# Reading a minibinder's interface with a carrier domain

The target is a carrier domain-containing protein, and the sequence used here may be just one domain of it.

Target sequence: MNKGPVTDEAICQIIGSVIPKAAARGGITPDMDLRADLGIDSLALMSIVFVLEEQVGIDAFSKVEQFVGAEAVSDIIDIVRQS

Its site is mostly helical, with a hydrophobic stretch formed by Leu43, Met46, Val49, Phe50 and Phe61. Polar Asp41, Ser42, Ser47 and Glu53 lie alongside, as do Val18 and the loop carrying Ile19 and Pro20. The binder is a 94-residue minibinder that meets this surface with its second and third helices.

Starting design: PSPAEREADEIMDRLEDELVDLVEELKAVKEAAAAGKLSEEAVEEKVRQIVRRIMLIMVEIHKQLMAIAAENSDEFWQKISAKETKKVEEIVFN

Here is the predicted structure of the unmutated complex.
Amino acid sequence: MNKGPVTDEAICQIIGSVIPKAAARGGITPDMDLRADLGIDSLALMSIVFVLEEQVGIDAFSKVEQFVGAEAVSDIIDIVRQS
Amino acid sequence: PSPAEREADEIMDRLEDELVDLVEELKAVKEAAAAGKLSEEAVEEKVRQIVRRIMLIMVEIHKQLMAIAAENSDEFWQKISAKETKKVEEIVFN
């Protein structure tokens, strides 16, 4: 089964799913800082990796160090797209 | 503290203990690899499995923090979340 190309919007929805609803108010855009704008810490980031692997079907576990180093939403998108 | 908070603290303590055990297991695999006791393929598979288990525990801790956010004031949640995140980061990333 082919995994189809994931959209930026789908990735942003996954990121929003791991934070309190108030923090996601106004939507999530690629230029937002994960920590400063969204309050995403290492625990929330691991939940993002888990959800990406489960819902998108990519091998996000092999890229965990890259995800830990991500600073902006666009960095998450770039990591997802590099395979 | 609410009954949910006490239950969450007990669960988090157990999860933190499991996390420490897994980090020690990962260290042991890396030491065995450096000693030449495991093939490259065996090391890669063991590391992958242990890292996945660590990540799943971190996900469960995050779920407990989100449950606390739903039932408590923002001030209380922020205090507990900051404390727990710092503990986990010291265990996993140090």
């Amino acid at each position: 089964m082919n995994k189809g190309p994931v959209t930026d919007e789908a990735i942003c929805q996954i990121i929003g799913s791991v934070i309190p609803k108030a923090a996601a108010r106004g939507g999530i855009t690629p230029d937002m800082d994960l920590r400063a704008d969204l309050g995403i810490d290492s625990l929330a980031l691991m939940s993002i990796v888990f959800v990406l692997e489960e819902q998108v079907g990519i091998d996000a576990f092999s890229k965990v160090e890259q995800f830990v180093g991500a600073e902006a939403v666009s960095d998450i998108i770039d990591i997802v797209r590099q395979s | 503290p609410s009954p949910a908070e006490r239950e969450a603290d007990e669960i988090m303590d157990r999860l933190e203990d499991e996390l420490v055990d897994l980090v020690e297991e990962l260290k042991a695999v890396k030491e065995a690899a450096a000693a030449g006791k495991l093939s490259e393929e065996a090391v890669e598979e063991k590391v992958r499995q242990i890292v996945r288990r660590i990540m799943l525990i971190m996900v469960e801790i995050h779920k407990q923090l989100m449950a606390i956010a739903a039932e408590n004031s923002d001030e209380f949640w922020q205090k507990i979340s900051a404390k727990e995140t710092k503990k986990v980061e010291e265990i996993v990333f140090n």

All structures and binding effects here come from computation, not measurement. Each design makes an edit to the baseline, meaning the best binder so far, and is compared with it.

## The target's Phe61, Leu43 and Ser42

Problem: Characterise the predicted effect of p.Arg48Tyr, in binder helix 2, on binding to the target.

Solution: Favourable: predicted binding improves. Arg48 only grazes the target's Asp59 and Phe61, whereas Tyr48 packs against Phe61. An aromatic ring probably makes a better partner for this phenylalanine than a flexible, charged chain. Tyr48 joins the baseline.

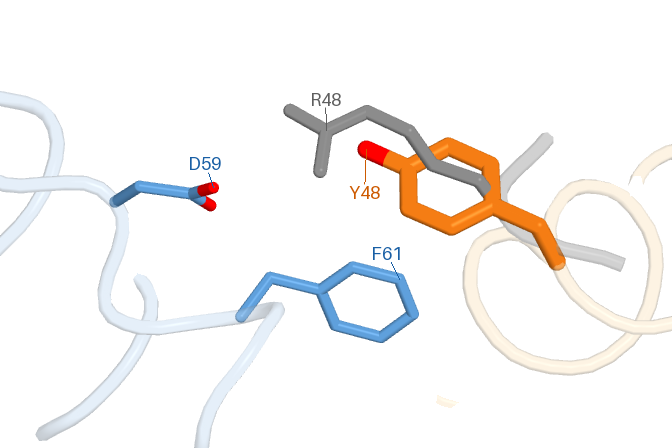
The p.Arg48Tyr edit beside target Asp59 and Phe61, with the old side chain gray, the new one orange and the target's residues blue. Here and below, any dashes link polar atoms that lie close in one sampled model; the description keeps to bonds found in a majority of the models.

Problem: Where does p.Val88Pro, in helix 3, stand relative to the baseline in predicted binding?

Solution: Far behind. Val88 rests against the target's Leu43, but with proline the complex has no reliably predicted arrangement, so new contacts cannot be read. Proline lacks the backbone NH that a helix needs, and may distort this part of the binder.

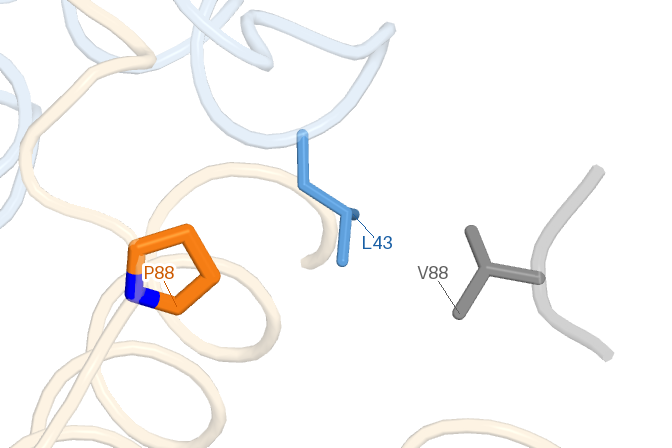
The p.Val88Pro edit near target Leu43, with the variant laid onto the baseline's pose.

Problem: If p.Leu65Ile were made in helix 2, would you expect a stronger or weaker binder?

Solution: Weaker, by prediction. Both side chains only brush the target's Leu43, but binder Ile61 loses its packing on that leucine. Isoleucine branches closer to the backbone than leucine does, which may shift its neighbours. The baseline keeps Leu65.

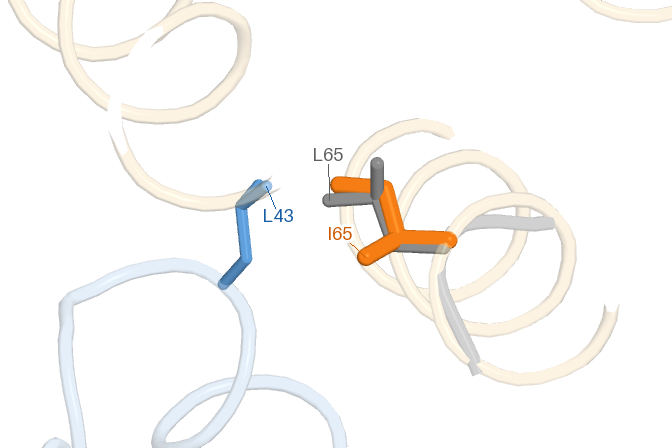
The p.Leu65Ile edit near target Leu43.

Problem: Would you expect p.Glu89Thr, in helix 3, to destabilise the binder–target complex?

Solution: Yes, the modelled complex is likely destabilised. Glu89 hydrogen-bonds to the target's Ser42 and packs against it, while Thr89 hardly reaches it. Threonine is also polar, but appears too short to keep the bond. Glu89 stays.

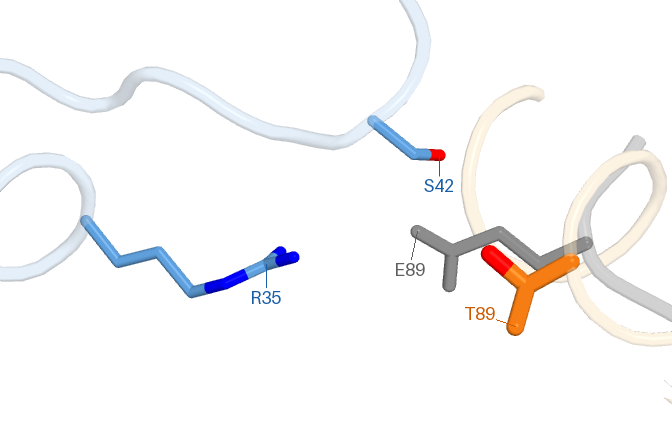
The p.Glu89Thr edit with target Arg35 and Ser42.

## The target's Pro20 and Phe61, and binder helix 1

Problem: In which direction does p.Trp77Tyr, in helix 3, push predicted binding?

Solution: Upward. Both rings pack on the target's Pro20, a common pairing for aromatics and proline. Binder Met66 also loses a contact with target Val18, so the contacts do not explain the gain, though the smaller ring may fit more comfortably. The baseline now carries p.Arg48Tyr/p.Trp77Tyr.

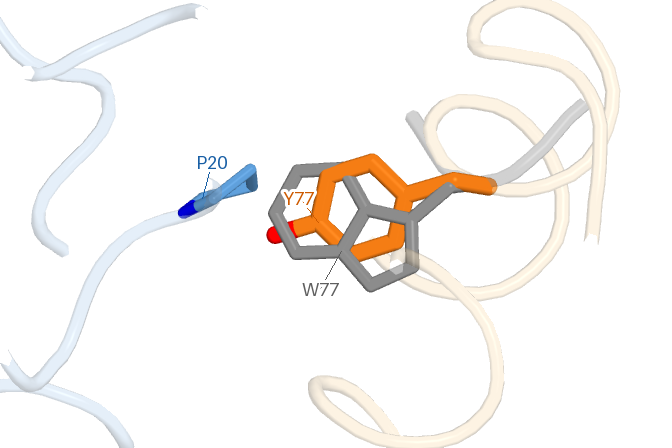
The p.Trp77Tyr edit beside target Pro20.

Problem: Characterise the predicted effect of p.Val51Gly, in helix 2, on binding.

Solution: Neutral: predicted binding is essentially unaltered. Val51 packs on the target's Phe61, and glycine leaves only a faint touch. Binder Tyr48, Arg52 and Met55 also meet that ring, which may make the valine dispensable. With nothing gained, the baseline keeps Val51.

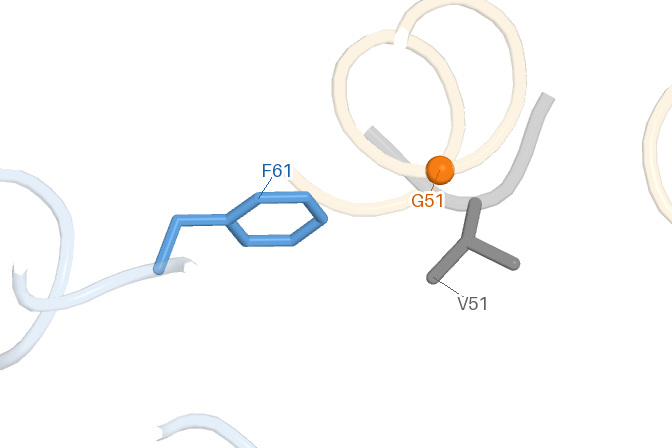
The p.Val51Gly edit beside target Phe61.

Problem: Where does p.Glu25Arg, in helix 1, stand against the baseline in predicted binding?

Solution: About level. Neither residue makes a lasting contact with the target, which probably explains why even a charge reversal passes unnoticed. The edit is not carried forward.

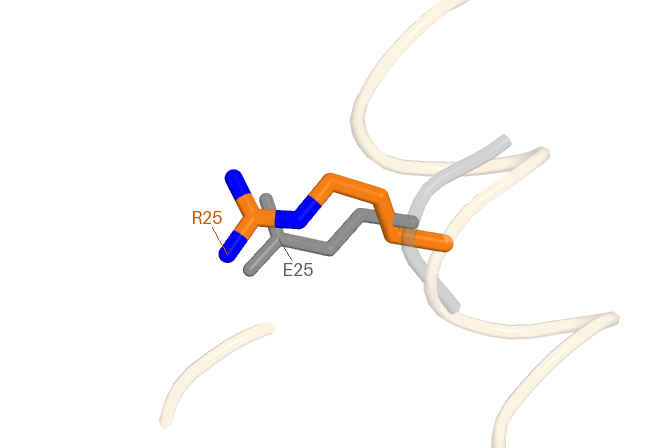
The p.Glu25Arg edit, with no target residue close enough to be drawn.

## From the target's Val18 and Pro20 across to Glu53

Problem: If p.His62Leu were made in helix 2, would you expect a stronger or weaker binder?

Solution: Much weaker, by prediction. His62 hydrogen-bonds to the target's Ser47 and to the backbone of Val18, while packing against both and against Leu43 and Ala44. The leucine variant yields no trustworthy model of the complex. Leucine offers hydrophobic bulk but no side-chain hydrogen bonds, so it plausibly leaves those polar groups without a partner. His62 stays.

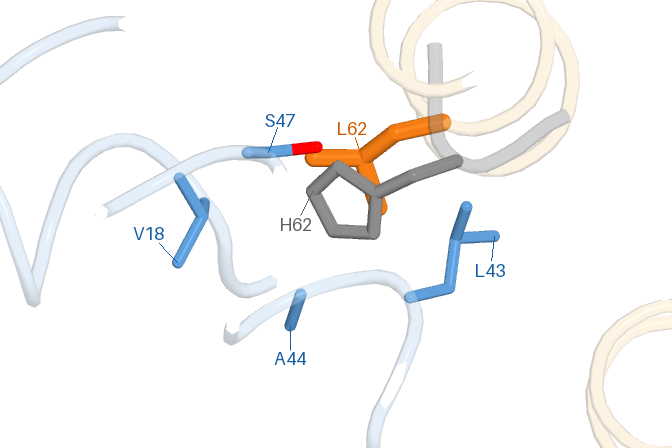
The p.His62Leu edit among target Val18, Leu43, Ala44 and Ser47.

Problem: Would you expect p.Ala69Ile, in helix 2, to destabilise the complex?

Solution: Yes, the modelled complex is likely destabilised, and severely. Ile69 packs on the target's Pro20, as Ala69 does. Elsewhere, binder Met66 regains target Val18, but binder Ile61 loses target Leu43 and binder Phe93 loses target Val68. The extra bulk seems to tilt the binder at the expense of distant contacts, and the baseline is unchanged.

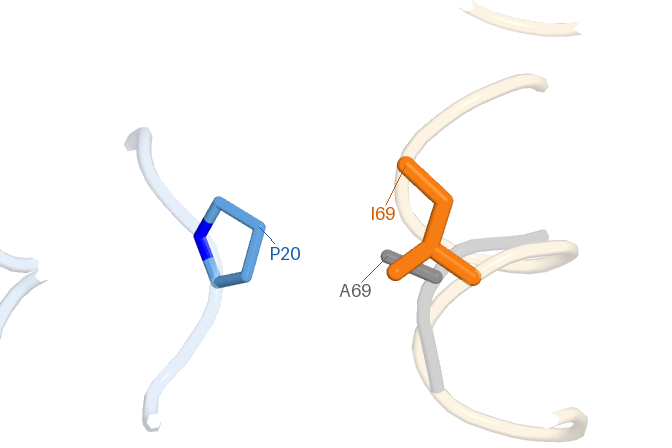
The p.Ala69Ile edit beside target Pro20.

Problem: In which direction does p.Glu31Ala, in helix 1, push predicted binding?

Solution: Nowhere; it stays about where it is. Neither glutamate nor alanine engages the target steadily here, so trimming the side chain presumably takes nothing from the interface. The baseline keeps Glu31.

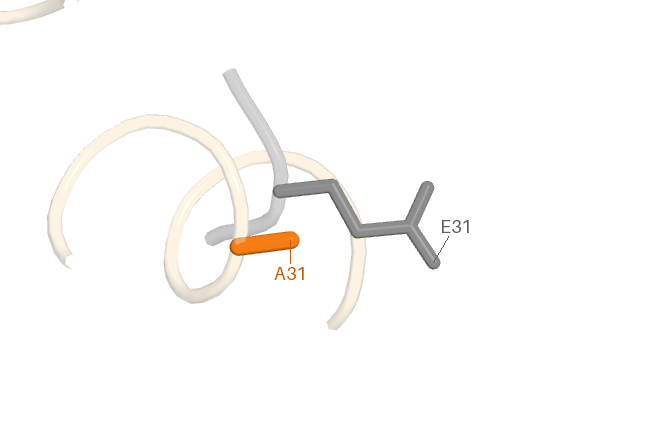
The p.Glu31Ala edit, with no target residue near enough to be drawn.

Problem: Characterise the predicted effect of p.Arg52His, in helix 2, on binding.

Solution: Neutral: predicted binding barely moves. Arg52 forms a salt bridge with the target's Glu53 and packs on Phe61, while His52 keeps only the packing. The bridge may be worth little, as is common where water competes for the charges, or the histidine ring may compensate. Arg52 remains.

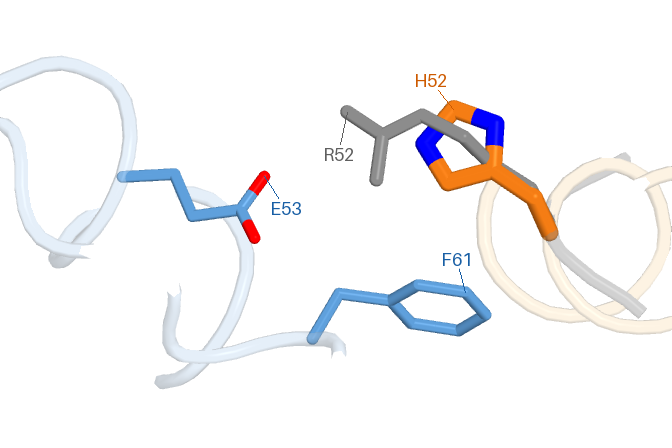
The p.Arg52His edit with target Glu53 and Phe61.

Problem: Where does p.Ala69Val, in helix 2, stand against the baseline in predicted binding?

Solution: Far behind. Valine keeps the contact with target Pro20 and repeats the isoleucine pattern: binder Met66 gains Val18, while binder Ile61 and Phe93 lose Leu43 and Val68, respectively. Even this smaller branched side chain appears too much for the space, so Ala69 stays.

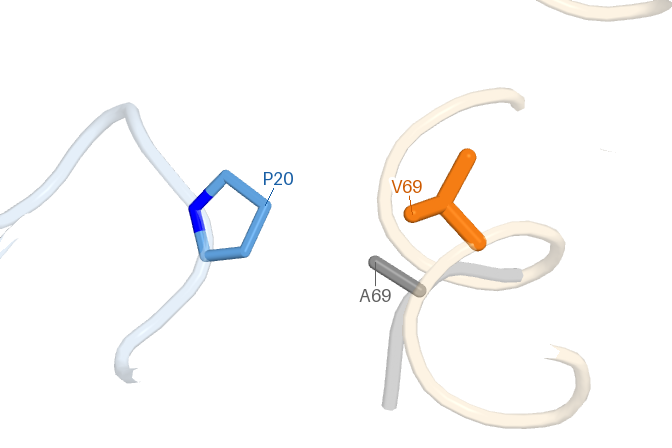
The p.Ala69Val edit beside target Pro20.

## Binder helix 3 and the target's Asp41 to Leu43

Problem: If p.Phe93Glu were made in helix 3, would you expect a stronger or weaker binder?

Solution: Much weaker, by prediction. Phe93 lies against the target's Ser42 and Val68, whereas Glu93 finds no stable contact. A charged carboxylate is probably a poor substitute for a broad nonpolar ring next to valine. The edit is dropped.

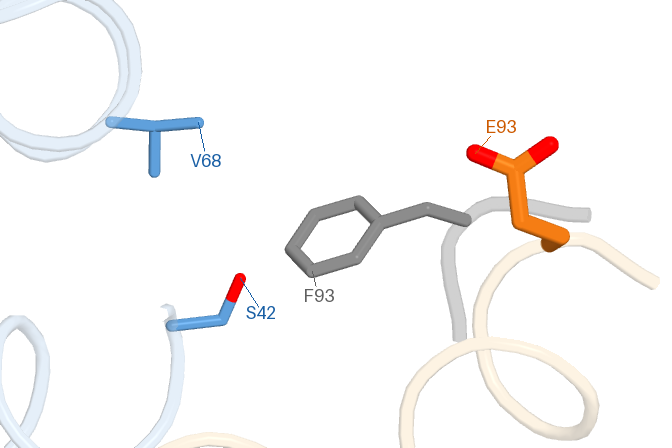
The p.Phe93Glu edit with target Ser42 and Val68.

Problem: Would you expect p.Ser81Val, in helix 3, to destabilise the complex?

Solution: Yes, the modelled complex is likely destabilised. Ser81 just skims the target's Asp41, and Val81 makes no consistent contact. Binder Ala69 also comes away from target Pro20. A branched, nonpolar group may sit poorly near the aspartate and nudge the helices, though so light a contact leaves the cause uncertain. Ser81 stays.

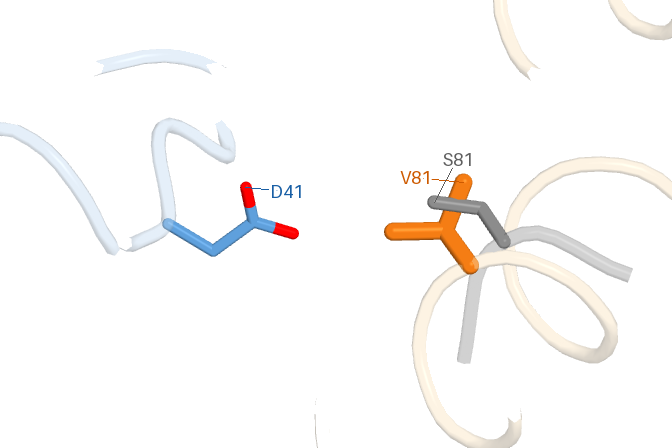
The p.Ser81Val edit near target Asp41.

Problem: In which direction does p.Val88Leu, in helix 3, push predicted binding?

Solution: Sharply downward. Leu88 still packs on the target's Leu43, but neighbouring binder Glu89 stops packing on target Ser42. The longer side chain may hold helix 3 away from the surface. Together with the proline result, this suggests that the position needs both a regular helix and a closely matched size. Val88 is retained.

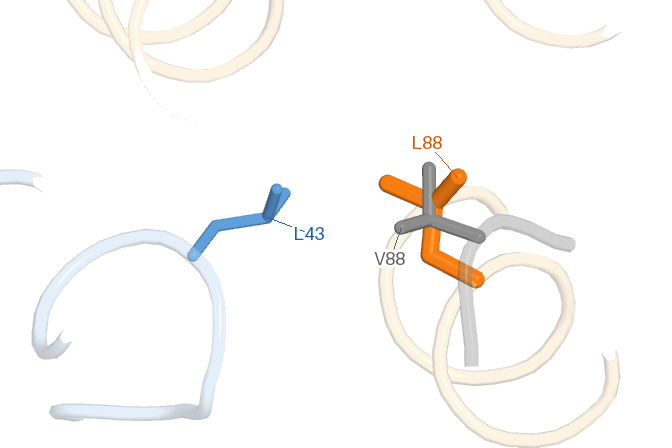
The p.Val88Leu edit beside target Leu43.

Problem: Characterise the predicted effect of p.Phe93Ser, in helix 3, on binding.

Solution: Unfavourable: predicted binding suffers, though less than with glutamate. Ser93 holds on to neither Ser42 nor Val68 of the target, and binder Glu89 loses its packing on Ser42. Losing the ring probably hurts both variants, with glutamate's charge perhaps adding a further cost. The baseline keeps Phe93.

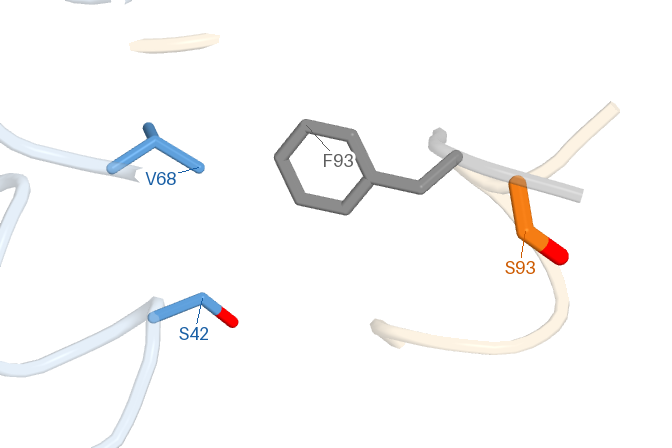
The p.Phe93Ser edit with target Ser42 and Val68.

## The whole interface

The best design is p.Arg48Tyr/p.Trp77Tyr. It is predicted to bind far better than the starting design, and its interface is modelled with confidence.

Final design: PSPAEREADEIMDRLEDELVDLVEELKAVKEAAAAGKLSEEAVEEKVYQIVRRIMLIMVEIHKQLMAIAAENSDEFYQKISAKETKKVEEIVFN

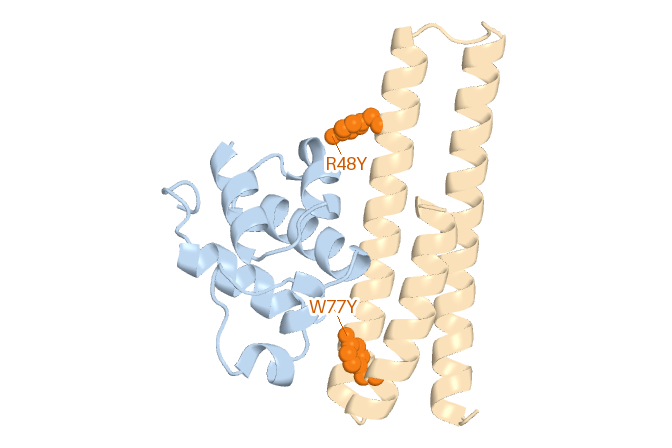
The whole final complex, with the target pale blue, the binder pale orange and the side chains that differ from the start as orange spheres.

The predictions favour a tyrosine toward each end of binder helix 2's footprint: Tyr48 on the target's Phe61, and Tyr77, from helix 3, on its Pro20. Between them, binder Met55, Leu56, Met58 and Val59 cover the hydrophobic stretch, Ile61 meets target Leu43, and Met66 meets target Ile19 and Pro20, although none of these is tested by an edit. Binder position 62 favours histidine, which both packs and hydrogen-bonds to target Val18 and Ser47.

Along helix 3, the predictions favour a compact valine at 88 against target Leu43 and an aromatic ring at 93 against target Ser42 and Val68. Position 89 suits a long glutamate, which in the final model bonds to target Ser42 and forms a salt bridge with target Arg35. Binder Thr85, also untested, hydrogen-bonds to target Asp41.

They argue against branched replacements for binder Ala69 and Ser81, isoleucine at 65, proline or leucine at 88, leucine at 62, threonine at 89 and polar replacements at 93. Positions 25, 31, 51 and 52 tolerate the edits tried. Where the binder sits close to this target, the predictions favour keeping each side chain's size and shape, since even a modest change can cost contacts elsewhere.